# Substitutions in a minibinder against YbeY

The target is endoribonuclease YbeY from Mesoplasma florum.

Target sequence: MISIDFINETDLKVKEWEDLAKQIINSGFKYLKLKNKINLSITFLDSEPAQKINQEYRNHSYIPDVTSFPIEMSPQEIKALGYQEIGDIFICIEEAERKSIKYDHSLKEEMGFLFTHGFLHLMGYDHETNEKDEEEMFFIQDEILKINKINYTIKFTEEDYKEIEEKDE

Starting binder: MSSGESRWVIVIAPINRDGEPRVEVLLYYVPPDEDVDAKVEEFRREDPSAIVIPLENVPPIVPMNLADRLWARLEEILAAEQ

All structures here are computed, as is every verdict on whether binding rises, falls or holds; nothing was measured.

## Val25Pro and Asp68Arg

Q: What do Val25Pro and Asp68Arg do to the starting binder?

A: Predicted binding is stronger, and this variant becomes the reference. Strand position 25 stays off the target, while Arg68, in the binder's second helix, now grazes target Ile7. Replacing an acid may suit this acidic surface, though either substitution could be responsible.

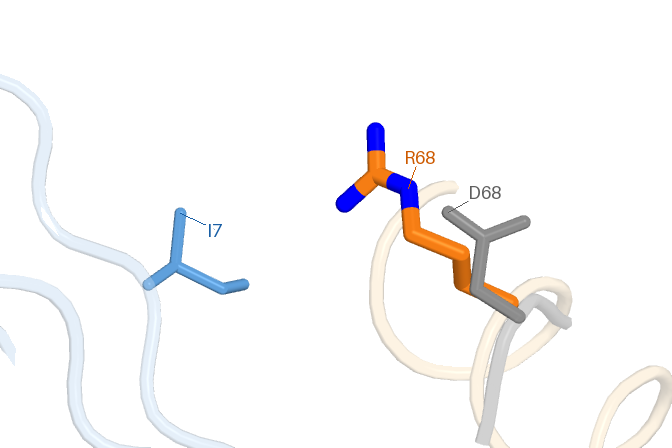
Asp68Arg near target Ile7, with the old side chain gray, the new one orange and target residues blue. Throughout, dashed lines are the polar contacts of just the one model drawn; the text follows the consensus of the predictions, so the two can differ.

## Ile53Thr and Pro59Glu

Q: How does the reference respond to Ile53Thr and Pro59Glu?

A: Predicted binding is far weaker, so both are dropped. In the reference, strand residue Ile53 rests on target Met73, and loop residue Pro59 on target Ile53, Tyr57 and Phe69. The variant has no reliable placement, plausibly because polar groups replace these hydrophobic contacts.

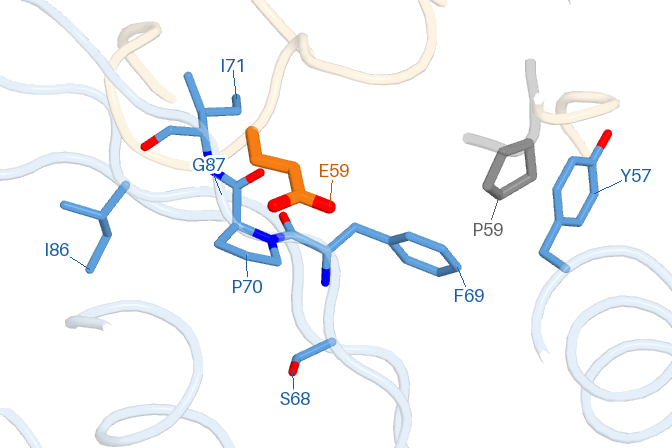
Pro59Glu on the reference pose, near target Tyr57, Phe69 and Ile71.

## Ile51Val and Arg69Asp

Q: What follows from Ile51Val with Arg69Asp?

A: Much weaker predicted binding, and the reference stands. Binder Ile51 lay against target Glu77 and Leu81, while Arg69 formed salt bridges with target Glu85 and Asp88. No dependable complex emerges. Aspartate probably repels those acids, and the shorter valine may also cost packing.

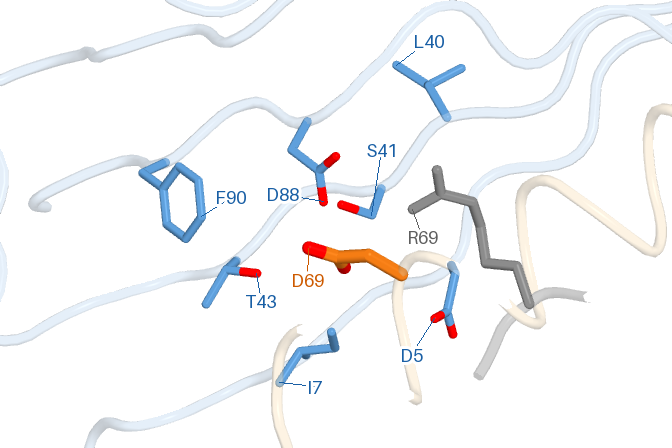
Arg69Asp on the reference pose, near target Asp5, Ser41 and Asp88.

## Arg44Glu, Pro60Ile and Leu70Phe

Q: How do Arg44Glu, Pro60Ile and Leu70Phe fare together?

A: They make predicted binding far weaker and are discarded. Arg44, in the binder's first helix, paired with target Glu77; Pro60 brushed target Tyr57, and Leu70 met target Leu81. The variant's position is uncertain, but charge repulsion or crowding by phenylalanine could explain the loss.

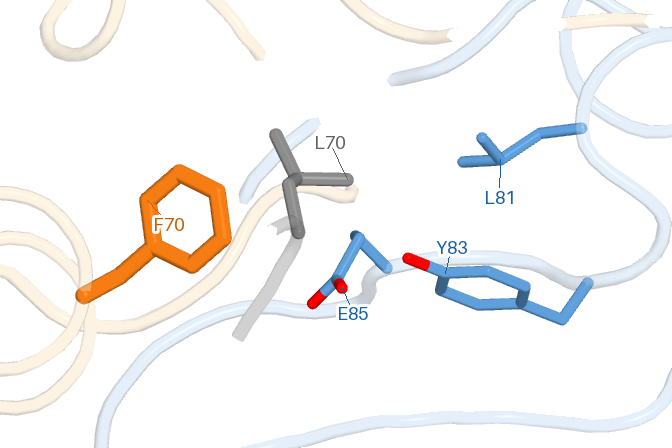
Leu70Phe on the reference pose, near target Leu81, Tyr83 and Glu85.

## Pro14Tyr, Ile51Tyr and Val58Ile

Q: What happens with Pro14Tyr, Ile51Tyr and Val58Ile?

A: Predicted binding weakens sharply, and none is kept. Binder Pro14 had no lasting contact, but Ile51 fitted against target Glu77 and Leu81, and Val58 against target Phe69. Larger side chains may fit these spots poorly, although the variant yields no trustworthy pose to check.

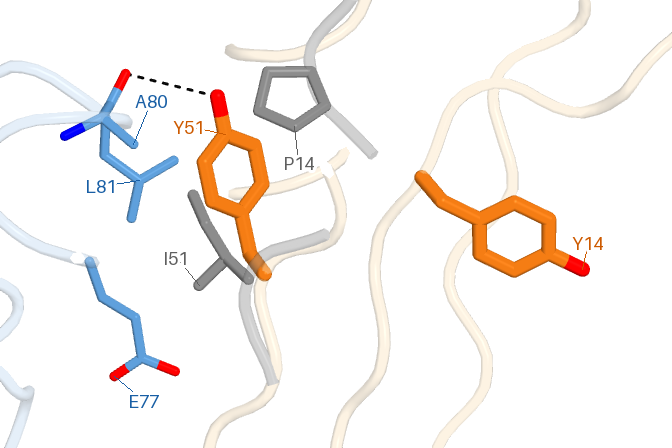
Ile51Tyr and Pro14Tyr, with target Glu77, Ala80 and Leu81.

## Met1Leu, Pro63Val and Met64Ala

Q: What is the effect of Met1Leu, Pro63Val and Met64Ala?

A: Predicted binding is essentially unchanged, and the reference stays. None of these binder positions holds the target before or after, which may explain their tolerance. Binder Ile77 gains a contact with target Leu81, to no evident benefit.

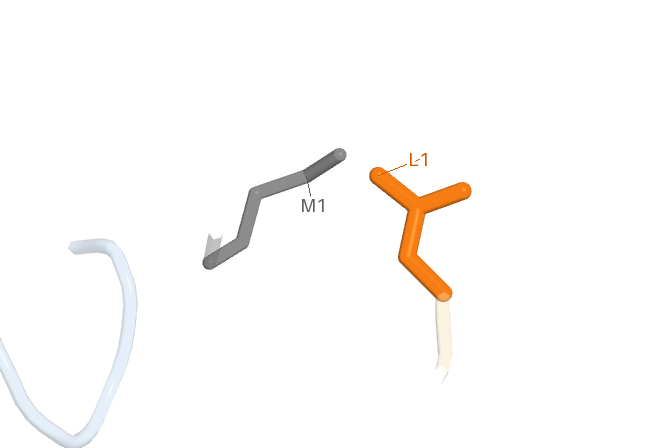
Met1Leu, with the reference overlaid on the variant's pose and no target residue close enough to draw.

## Ser3Ala, Met64Glu and Trp71Arg

Q: Where do Ser3Ala, Met64Glu and Trp71Arg lead?

A: To stronger predicted binding and a new reference. Near the binder's N-terminus, Ala3 settles against target Tyr57, where serine made no stable contact. A methyl group suits an aromatic ring, but Glu64 and Arg71, both off the interface, may contribute by making the helix surface more polar.

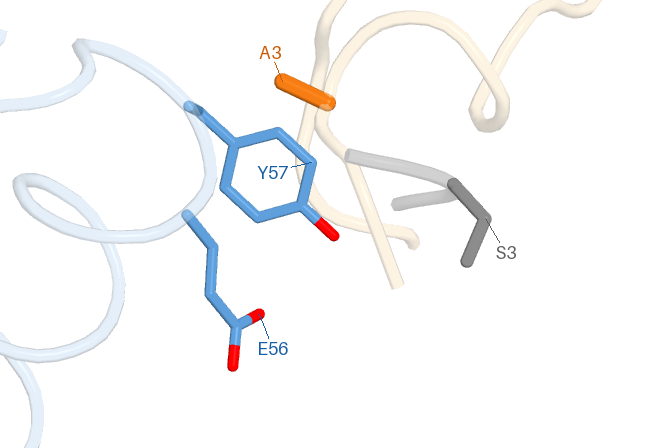
Ser3Ala near target Glu56 and Tyr57, with the earlier binder overlaid on the variant's pose.

## Ile12Asn and Asn16Arg

Q: What comes of Ile12Asn and Asn16Arg?

A: Predicted binding grows stronger, and both are carried forward. Neither position in the binder's first strand engages the target. Binder Ala3, Ile51 and Val62 even lose contact with target Tyr57, Ala80 and Phe69, respectively, so the contacts do not explain the gain.

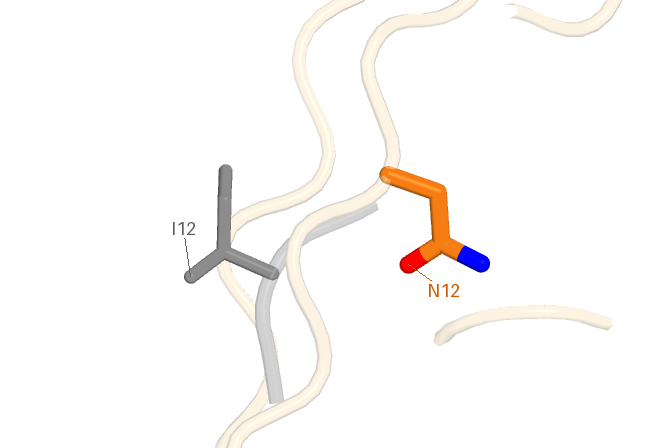
Ile12Asn, with the earlier binder overlaid on the variant's pose and no target residue within drawing range.

## Arg7Glu, Ile51Lys and Ile77Val

Q: How does a variant with Arg7Glu, Ile51Lys and Ile77Val compare?

A: Its predicted binding is much weaker, and it is set aside. Binder Arg7 only skimmed target Tyr57, and Ile77 target Ala80 and Leu81. That makes Ile51 a likely suspect, since lysine may not reproduce its close fit on target Glu77 and Leu81. The variant cannot be placed with confidence.

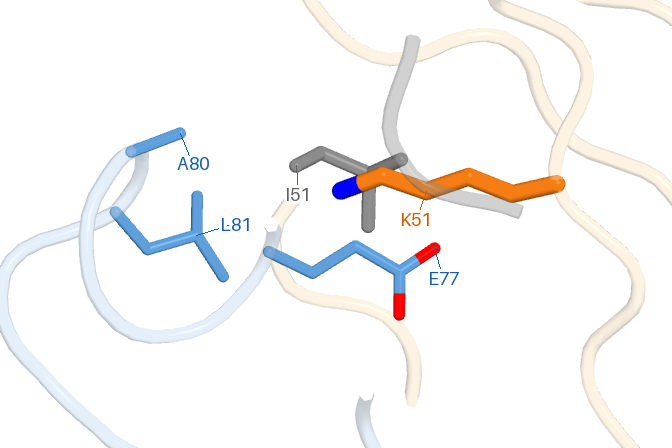
Ile51Lys on the reference pose, near target Glu77, Ala80 and Leu81.

## Val52Pro, Ile53Leu and Val62Leu

Q: What do Val52Pro, Ile53Leu and Val62Leu bring?

A: A steep fall in predicted binding, so the reference remains. Binder Val52 made a backbone hydrogen bond to target Glu77, Ile53 lay on target Ile71 and Met73, and Val62 on target Asp88 and Phe90. No convincing arrangement is found. Proline lacks a backbone NH and could distort the strand, while the leucines change the packing shapes.

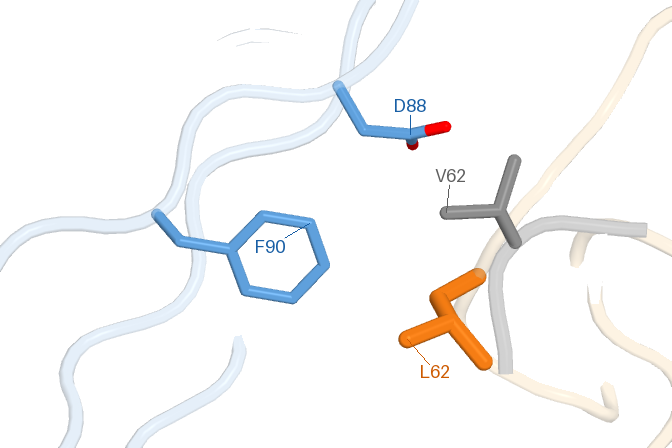
Val62Leu beside target Asp88 and Phe90.

## Val40Ala and Glu42Gln

Q: How do Val40Ala and Glu42Gln affect the reference?

A: Predicted binding is weaker, and neither is retained. Both lie in the binder's first helix, without target contacts. Binder Ile53 loses target Ile71, while Ile51 and Val62 regain target Ala80 and Phe69. This mixed shift offers no clear explanation.

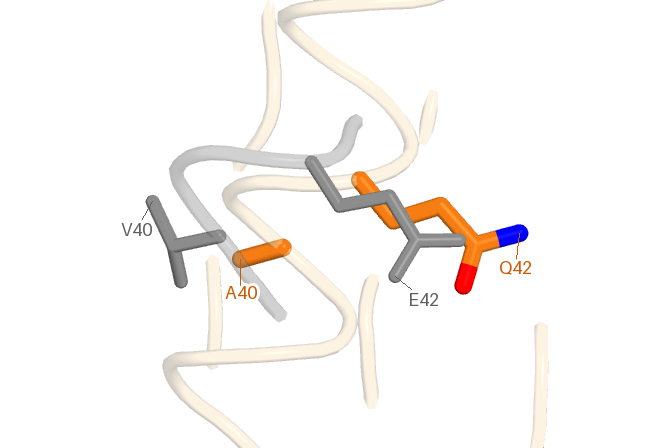
Val40Ala and Glu42Gln, with no target residue near enough to show.

## Asn57Arg and Pro60Asp

Q: What results from Asn57Arg and Pro60Asp?

A: The variant's predicted binding is far weaker, so it goes no further. Binder Asn57 lightly touched target Tyr57, Arg58 and Phe69, and Pro60 grazed target Tyr57. The new pose is unreliable. Arginine might repel target Arg58, or losing proline might loosen the start of the binder's second helix.

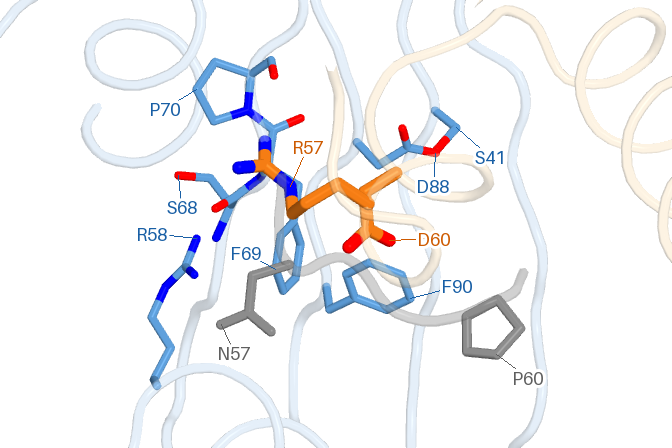
Asn57Arg and Pro60Asp on the reference pose, near target Arg58, Phe69 and Asp88.

## Val52Met, Pro59Tyr and Arg73Leu

Q: What about Val52Met, Pro59Tyr and Arg73Leu?

A: Predicted binding drops heavily, leaving the reference in place. Binder Arg73 lay along target Leu81 and Tyr83 and hydrogen-bonded to the Leu81 backbone, which a leucine side chain cannot do. Tyrosine may misfit Pro59's hydrophobic niche, while methionine could in principle keep Val52's backbone bond. With no credible pose, the cause stays open.

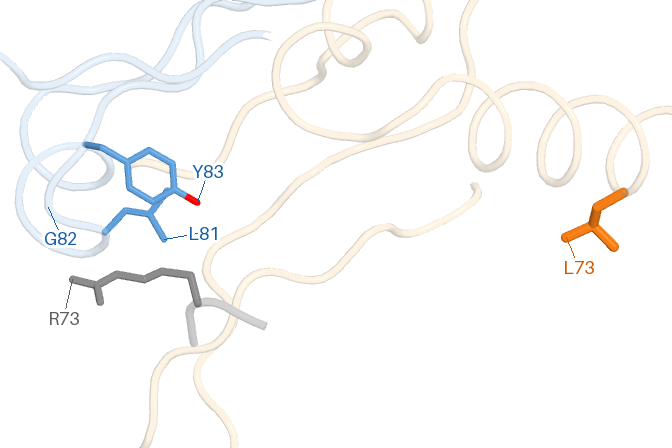
Arg73Leu on the reference pose, near target Leu81, Gly82 and Tyr83.

## Pro14Arg and Arg69His

Q: What changes with Pro14Arg and Arg69His?

A: Predicted binding is stronger, making this variant the reference. Binder position 14 stays clear of the target. Where Arg69 formed salt bridges with target Asp5 and Glu85, His69 nestles against both and hydrogen-bonds to them and to target Asn39. Binder Asn65 gains a hydrogen bond to target Asp88, and Val62 regains target Phe69. The compact ring may suit this polar patch, though Arg14 could also contribute.

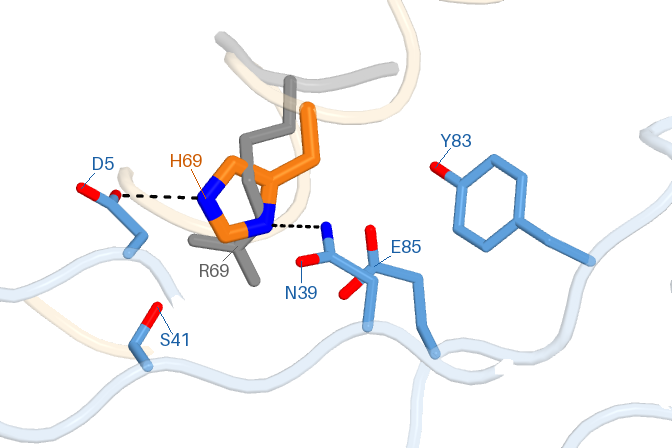
Arg69His among target Asp5, Asn39 and Glu85.

## Arg68Glu and His69Arg

Q: What is the outcome of Arg68Glu with His69Arg?

A: Weaker predicted binding, so the reference is retained. Binder position 68 loses the salt bridge that arginine made with target Asp5, and Arg69 pairs only with target Glu85 in place of histidine's network. Binder Asn57 and Asn65 also let go of target Tyr57 and Asp88. Both substitutions plausibly contribute.

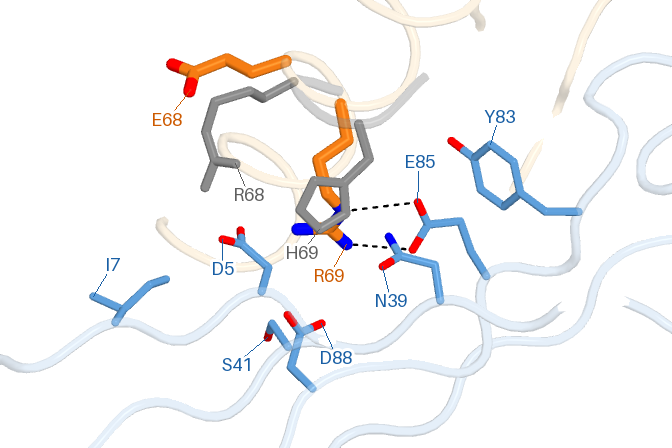
His69Arg and Arg68Glu near target Asp5, Asn39, Glu85 and Asp88.

## The final design

The best design is the Pro14Arg and Arg69His variant, which also carries Ser3Ala, Ile12Asn, Asn16Arg, Val25Pro, Met64Glu, Asp68Arg and Trp71Arg. Its predicted binding is far stronger than the starting binder's, and its interface is modelled with confidence.

Final sequence: MSAGESRWVIVNARIRRDGEPRVEPLLYYVPPDEDVDAKVEEFRREDPSAIVIPLENVPPIVPENLARHLRARLEEILAAEQ

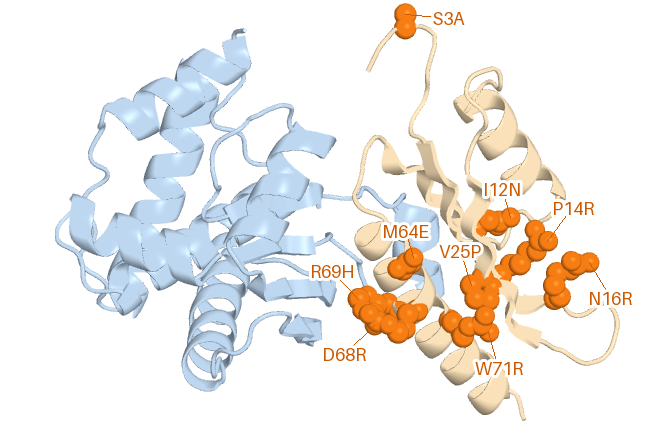
The final complex, with the target pale blue, the binder pale orange and side chains that differ from the start as orange spheres.

## What YbeY wants from a binder

The predictions favor keeping the original hydrophobic side chains at the interface. Binder Ile51 and Leu70 cover target Leu81; Ile53, Leu55 and Leu66 cover target Ile71, with Ile53 also reaching Met73. Binder Val58, Pro59, Ile61 and Val62 occupy the patch formed by target Tyr57, Phe69 and Phe90.

Around these, the models favor positive charges and hydrogen bonders facing the target's acids: binder Arg44 at target Glu77, Arg68 at Asp5, Asn65 at Asp88, and His69 among Asp5, Asn39 and Glu85. Binder Arg7, Asn57 and Arg73 bond to the target's backbone, and the backbone of Val52 bonds to target Glu77.

The predictions argue against acids at binder positions 44, 68 and 69, and against replacing Ile51, Val52, Ile53, Pro59 or Pro60. Every substitution came with others, so these cautions are inferences from combinations.